Designing a minibinder against an HTH cro/C1-type domain-containing protein

The target is an HTH cro/C1-type domain-containing protein from Alphaproteobacteria.

Target sequence: MTDTSRKPAARAEAAEDLSTGSGAPLANERTLEQALGLQVRSLRRDLDLTVSDVASAAGISVGMLSKIENGLISPSLATLQSIATVLNVPISTLFSSFEEKRDCSFVPAGQGVHIERRGTKVGHQYELLGHALGGEVAVEPYLITLSEEAVPYTGFRHAGVEFIHMLTGEVVYRHGDRAYHLRPGDSLLFDSAATHGPEELVVRPMTYLSIIIYPREPER

Starting binder: HKVDANGDGKITKEEMYNYILRNQPIAERYYGPEEGKETAEDFIEQFDVQLEEAKKSKDPEKATREFMDEFADMLEEIFGQMEARVAAAESQ

In silico complex, binder last:
Amino acid sequence: MTDTSRKPAARAEAAEDLSTGSGAPLANERTLEQALGLQVRSLRRDLDLTVSDVASAAGISVGMLSKIENGLISPSLATLQSIATVLNVPISTLFSSFEEKRDCSFVPAGQGVHIERRGTKVGHQYELLGHALGGEVAVEPYLITLSEEAVPYTGFRHAGVEFIHMLTGEVVYRHGDRAYHLRPGDSLLFDSAATHGPEELVVRPMTYLSIIIYPREPER
Amino acid sequence: HKVDANGDGKITKEEMYNYILRNQPIAERYYGPEEGKETAEDFIEQFDVQLEEAKKSKDPEKATREFMDEFADMLEEIFGQMEARVAAAESQ
């Protein structure tokens, strides 16, 4: 497990978008403990079991189970396994409602999260057009704006593939040993492990879509 | 206990129900309206079941008194923690 820290720079700069707000639950955004507790209650009630029935069979107190069901404590894995056994489900089922959210991301025009990518300077703006979805593949859609003050940068390198679609302006875009002149409507799809980036800013300002696609690392 | 509204050291069934229902809005702010209502309903159901179990014990009067105190302690702790977390969230 030695070197998982070297993920693509865009993923590293988006890490703040994955941080949950510490502390406060909102009605629409539950903590993991709240979601877990509601799921335990739902499964228990589906079986027509009391809190006392489950607590006794799982070898925990009624008070502890009540706190778990109300999201007030983070139980040990051993405790969760005991509860799952009593409820006759795999332990992963206790987390299923938390994992189902965010299968669609809607971002109104101009409301994307602005992100600074490693190695970029004033005049390079990245607007994230959707937040992370679950699954085996990560997709990061950006609107990139290079202003009148922007300077070239060809040092991008990250795992996966990248799709670029030119909207306004013109750029000579480098990928490895080749460079491509992109005009509005032109597209480039490339292996992002090679170095790449805007090499010559032909017509400024410019905008283009950049969609970065890479396999998600398995969680342990 | 806050459940013991008249402070005489005896918790009635009505006082327990009233305490749960009085605190339902806190659970609704903690979880959202539907799940908070379900939380209060579930507490009432668990109270009813365990009270009937206490009444069937070898010493019903003692068991009921001990159950009332223990259940009230639990509710006060749970609703108190919910309220504190809601207050912290709203001050952010």

All structures, and the effect of every swap, are computed predictions rather than measurements.

1. As a variant of the starting binder, Glu35Phe is predicted to bind about equally well. Glu35, on the binder's second helix, forms a salt bridge with target Arg30 and rests against target Leu38. Phenylalanine keeps only the Leu38 contact, so nonpolar packing may make up for the lost charge pair in this setting. The starting binder remains the incumbent, the best design so far.

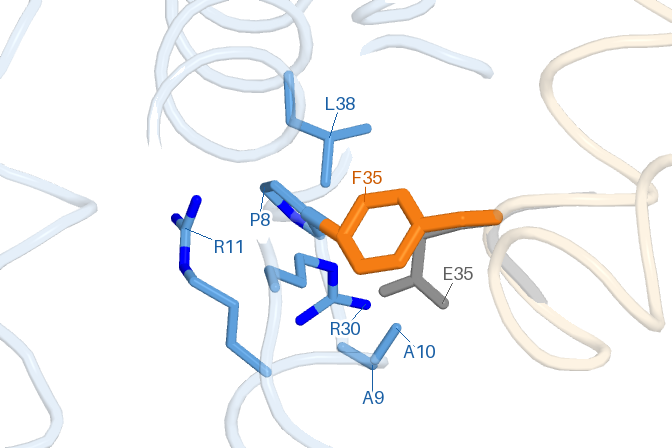
Glu35Phe with the old binder laid onto the new pose, showing the old side chain in gray, the new in orange and target residues, including Arg30 and Leu38, in blue. In every panel, a dashed line is a polar contact in that particular model; the description keeps to bonds found in a majority of the models.

2. With Met82Ile installed, the binder is expected to prove inferior. Met82, on the binder's third helix, lies against target Asn70. The variant cannot be placed reliably on the target, but a plausible inference is that the shorter, β-branched isoleucine fits this spot less well than a long, flexible side chain. Methionine stays.

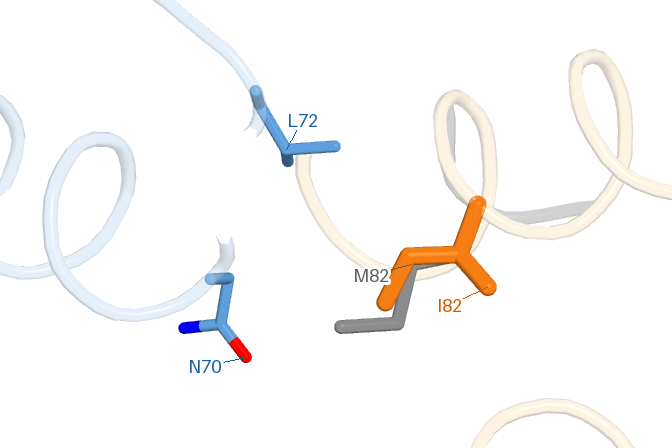
Met82Ile beside target Asn70 and Leu72.

3. Under Thr39Val, predicted affinity holds roughly steady. Thr39, on the binder's second helix, hydrogen-bonds to target Arg41 and packs against it. Valine has a similar shape but no hydroxyl, and only grazes target Arg41 and Asn70. The hydrogen bond seems dispensable here, at least when the branched shape is preserved. The incumbent is unchanged.

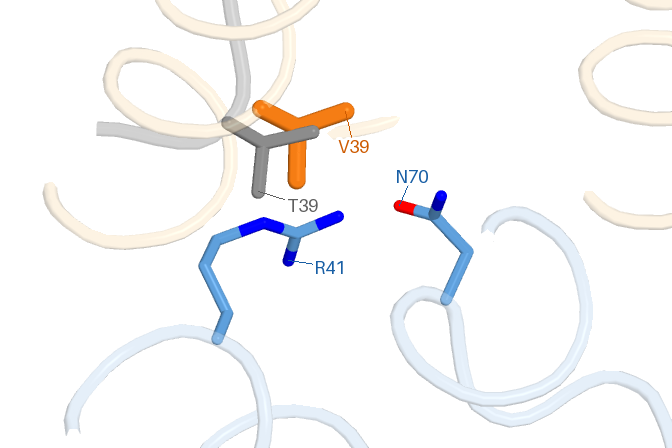
Thr39Val beside target Arg41 and Asn70.

4. The Glu38Trp variant of the incumbent is predicted to be a weaker binder. Glu38, on the binder's second helix, has no persistent partner on the target, and the variant has no dependable pose, so contacts do not explain the result. The bulky indole may simply be hard to accommodate. The swap is dropped.

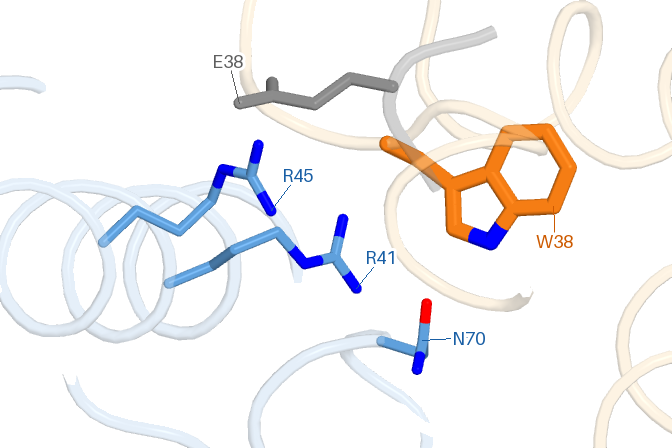
Glu38Trp laid onto the earlier design's pose, with target Arg41, Arg45 and Asn70.

5. With Glu38Ala installed, the binder is expected to prove about equivalent. Alanine only brushes target Arg45. Elsewhere, binder Asp42 gains a salt bridge with target Arg41, while binder Tyr31 loses its packing against target Gln34. Taken with the tryptophan result, this suggests that position 38 tolerates losing its charge better than gaining bulk. The incumbent keeps glutamate.

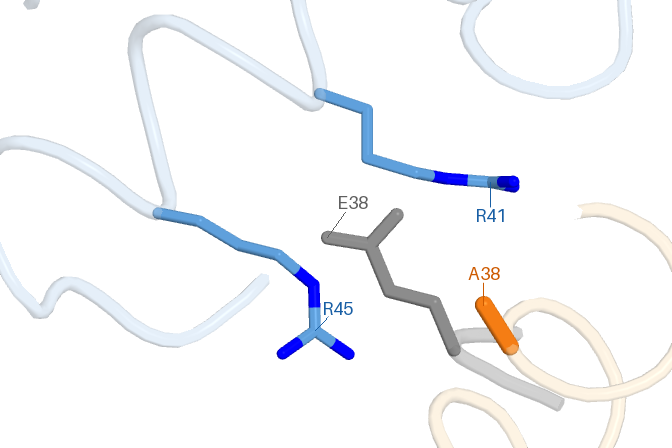
Glu38Ala beside target Arg41 and Arg45.

6. Under Asp42Trp, predicted affinity goes down sharply. Asp42, on the binder's second helix, forms salt bridges with target Arg44 and Arg45, although it also sits near the like charge of target Glu69. No trustworthy complex emerges for the variant. A large neutral ring is probably a poor substitute for a small carboxylate among these arginines, and aspartate stays.

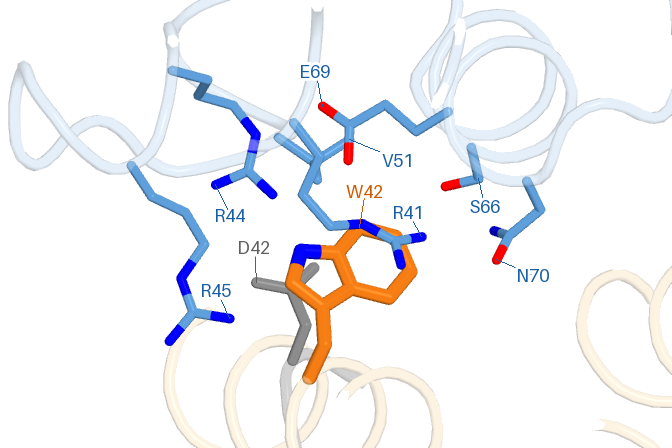
Asp42Trp among target residues including Arg41, Arg44, Arg45 and Glu69.

7. As a variant of the incumbent, Tyr30Glu is a weaker binder in the prediction. Tyr30, on the binder's first helix, packs against target Gln34, hydrogen-bonds to it through its own backbone, and also bonds to the backbone of target Asn70 and Gly71. The variant's placement is uncertain, but glutamate presumably lacks the reach and the donor group to take over this role. The swap is set aside.

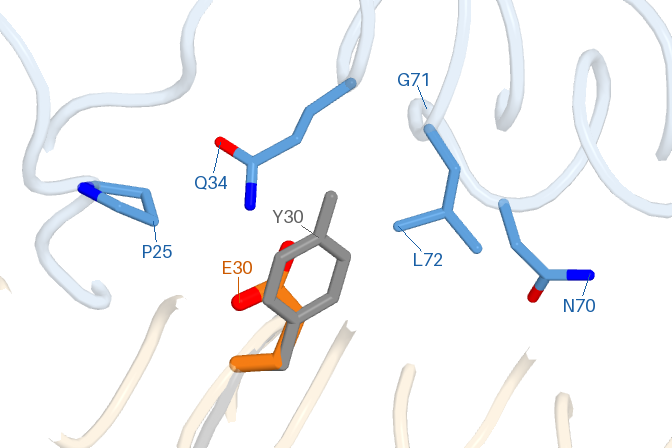
Tyr30Glu laid onto the earlier design's pose, with target Gln34, Asn70, Gly71 and Leu72.

8. With Tyr30Ser installed, the binder is expected to prove inferior. Its position on the target is again unresolved. Serine keeps a hydroxyl and adds no charge, so the two swaps together suggest that tyrosine's ring matters, both as a packing surface and as a spacer that carries the hydroxyl to the target backbone. Tyrosine is retained.

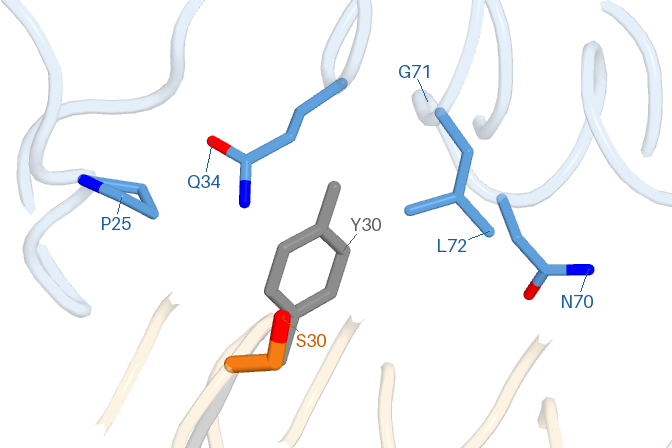
Tyr30Ser laid onto the earlier design's pose, with target Gln34, Asn70, Gly71 and Leu72.

9. Under Met82Gln, predicted affinity goes up substantially. Where methionine only lies against target Asn70, glutamine hydrogen-bonds to that residue's backbone. Binder Tyr30 now packs against target Gly71 and Leu72, although binder Tyr30 and Tyr31 both give up their bonds to the Asn70 backbone, and binder Glu45 loses its salt bridge with target Arg45. The likely advantage is an amide that satisfies a backbone polar group while keeping much of methionine's reach. This design becomes the incumbent.

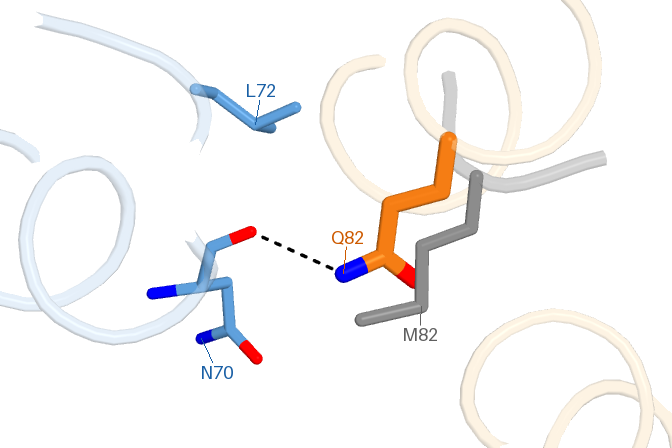
Met82Gln beside target Asn70 and Leu72.

10. As a variant of the new incumbent, Thr39Ser is predicted to be a much weaker binder. Binder Thr39 now hydrogen-bonds to both target Arg41 and Asn70, whereas serine scarcely reaches either, despite its hydroxyl. Since valine is tolerated in the starting binder, the β-branched shape may be what counts, filling space and restricting the side chain's rotation. Threonine stays.

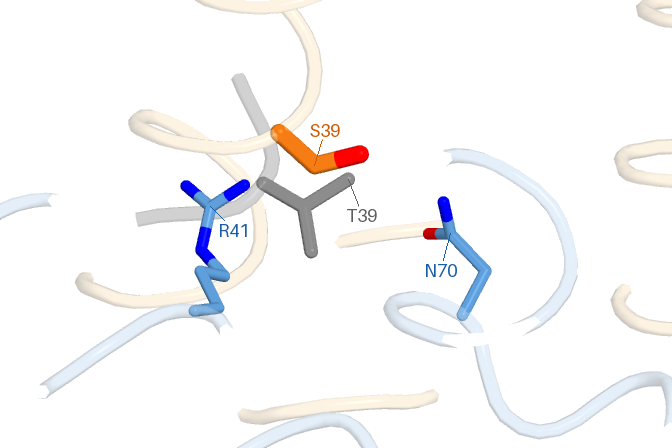
Thr39Ser beside target Arg41 and Asn70.

11. With Glu77Arg installed, the binder is expected to prove far inferior. Glu77, on the binder's third helix, forms a salt bridge with target Lys67. The variant yields no reliable structure of the complex, but reversing the charge probably turns that attraction into repulsion. The incumbent stands.

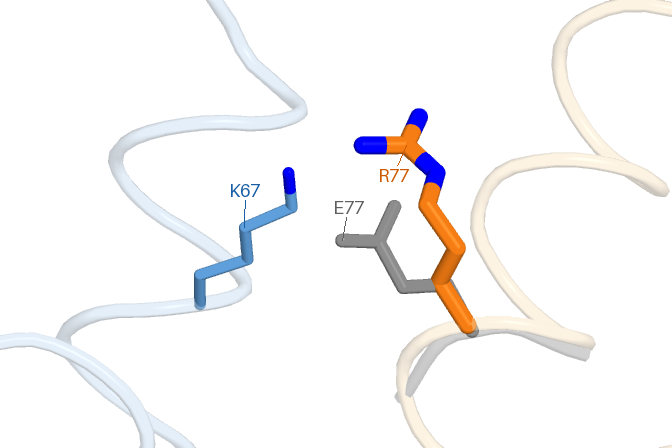
Glu77Arg laid onto the earlier design's pose, with target Lys67.

12. Under Tyr31Leu, computed affinity goes up. Tyr31, on the binder's first helix, packs against target Gln34, Leu38, Glu69 and Asn70 and hydrogen-bonds to the backbone of target Glu69 and Gly71. Leucine gives up those bonds and the Glu69 contact, but keeps the other packing and a main-chain hydrogen bond to target Arg30. Binder Glu77 and Gln82 gain packing against target Lys67 and Leu72, respectively, so the smaller side chain may let the binder settle more snugly. The swap joins Met82Gln in the incumbent.

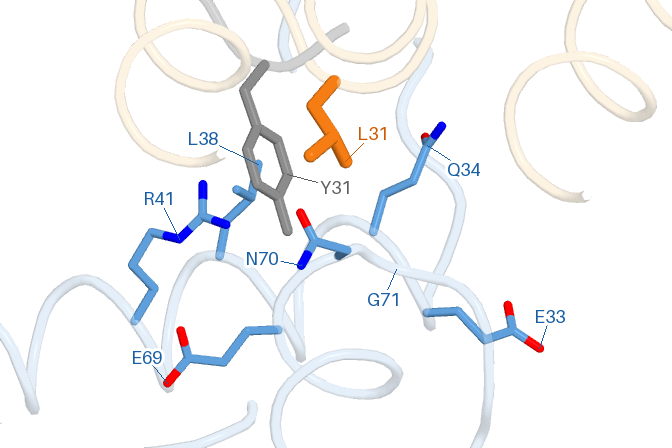
Tyr31Leu among target residues including Gln34, Leu38, Glu69 and Asn70.

13. The Val49Ile variant of this incumbent is predicted to be a stronger binder. Val49, on the binder's second helix, makes no lasting target contact in the incumbent, while isoleucine reaches target Thr50. The extra carbon appears to close a small gap, and the design improves even though binder Glu77 loses its packing against target Lys67. The swap is carried forward.

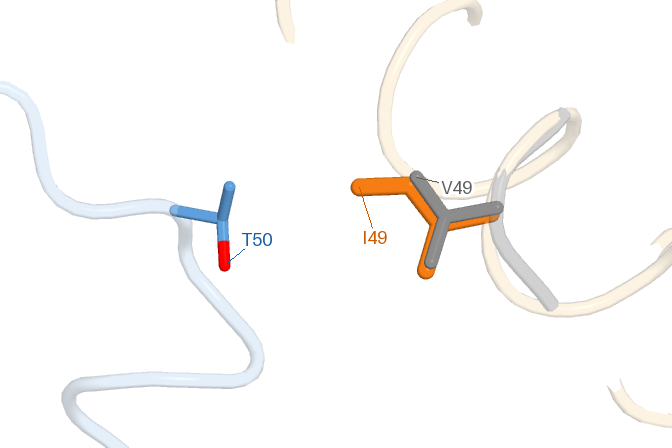
Val49Ile beside target Thr50.

14. With Leu31Phe installed, the binder is expected to prove inferior. Phenylalanine meets the same target residues as leucine, namely Arg30, Gln34, Leu38 and Asn70, so its own contacts do not explain the decline. Elsewhere, binder Tyr30 parts from target Leu72, binder Met74 parts from target Gly63, and binder Glu38 loses a salt bridge with target Arg41. A rigid ring here may unsettle the wider fit, which would also agree with leucine's advantage over tyrosine. Leucine stays.

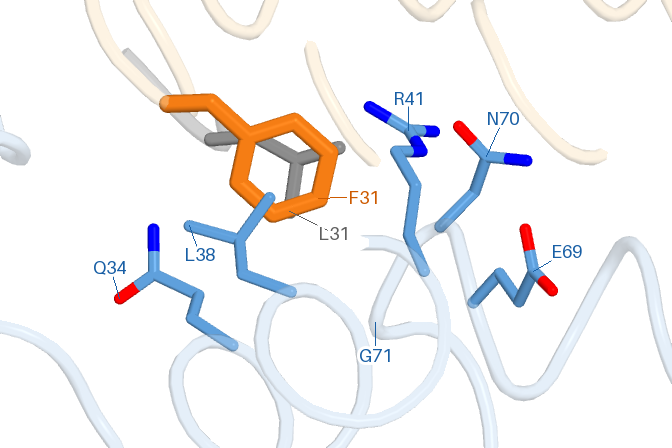
Leu31Phe among target residues including Gln34, Leu38 and Asn70.

15. Under Asp42Leu, predicted affinity falls steeply. In the incumbent, binder Asp42 forms salt bridges with target Arg41, Arg44 and Arg45. Leucine lies against Arg41 and Arg45 but cannot balance their charge. Binder Glu38 replaces binder Glu41 as a partner of target Arg45, and binder Gln46 and Ile49 lose touch with target Val62 and Thr50, respectively. As with tryptophan, the missing carboxylate is the likely cause. The swap is dropped.

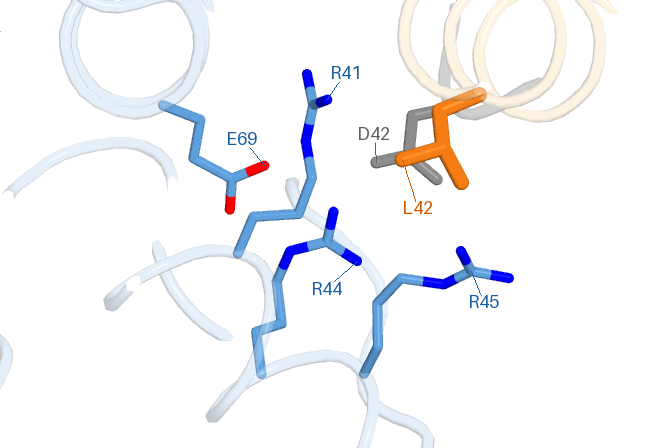
Asp42Leu beside target Arg41, Arg44, Arg45 and Glu69.

16. As a variant of the incumbent, Glu35Tyr is predicted to bind much more weakly. Binder Glu35 pairs with target Arg30, rests on target Leu38 and hydrogen-bonds through its backbone to target Arg41. Tyrosine finds no stable partner, the binder shifts, and binder Leu31, Gln46 and Gln82 all lose packing contacts. Because phenylalanine is tolerated in the starting binder, neither the lost charge nor the ring is a sufficient explanation. The added hydroxyl or the swaps adopted since could be responsible. The incumbent keeps glutamate.

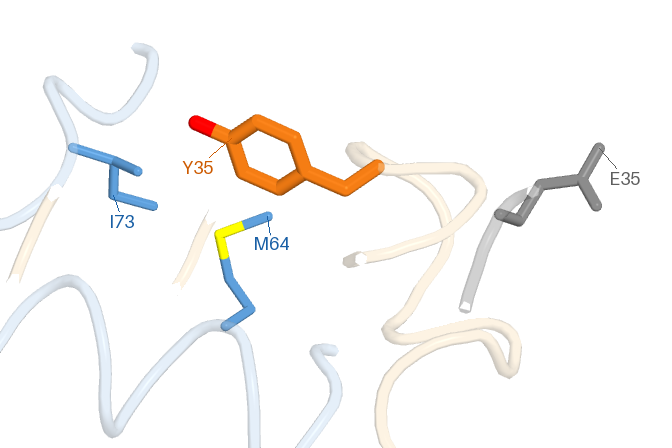
Glu35Tyr with the old binder laid onto the new pose, showing target Met64 and Ile73.

The best design overall is Tyr31Leu/Val49Ile/Met82Gln, which has a confidently modelled interface and is predicted to bind far better than the starting binder.

Final binder: HKVDANGDGKITKEEMYNYILRNQPIAERYLGPEEGKETAEDFIEQFDIQLEEAKKSKDPEKATREFMDEFADMLEEIFGQQEARVAAAESQ

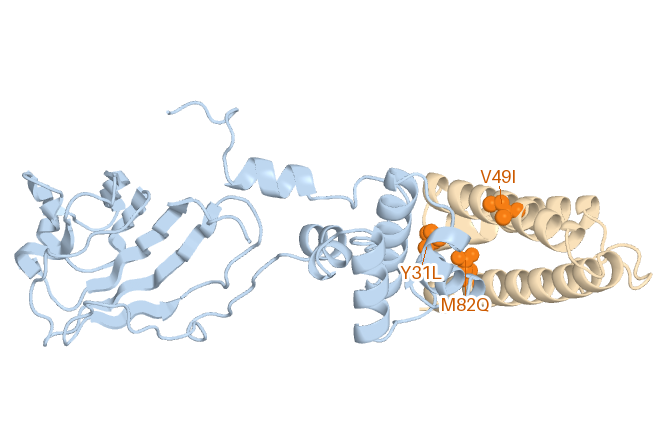
The final complex, with the target in pale blue, the binder in pale orange and the side chains of Tyr31Leu/Val49Ile/Met82Gln as orange spheres.

The predictions favor a binder that meets this target's basic residues with acids: Asp42 against target Arg41, Arg44 and Arg45, Glu77 against target Lys67 and, less conclusively, Glu35 against target Arg30. Around target Asn70, Gly71 and Leu72, they favor long side chains that both pack and hydrogen-bond to the backbone, as binder Tyr30 and Gln82 do. Binder Ile78, Gln81 and Arg85 also cover this stretch, though no swap tests them. Elsewhere on the binder, size and shape seem decisive, with leucine preferred to an aromatic ring at 31, a β-branched residue at 39, and isoleucine at 49 to reach target Thr50. The predictions argue against hydrophobic replacements at binder position 42, arginine at 77, glutamate or serine at 30, serine at 39, isoleucine at 82, tryptophan at 38 and tyrosine at 35.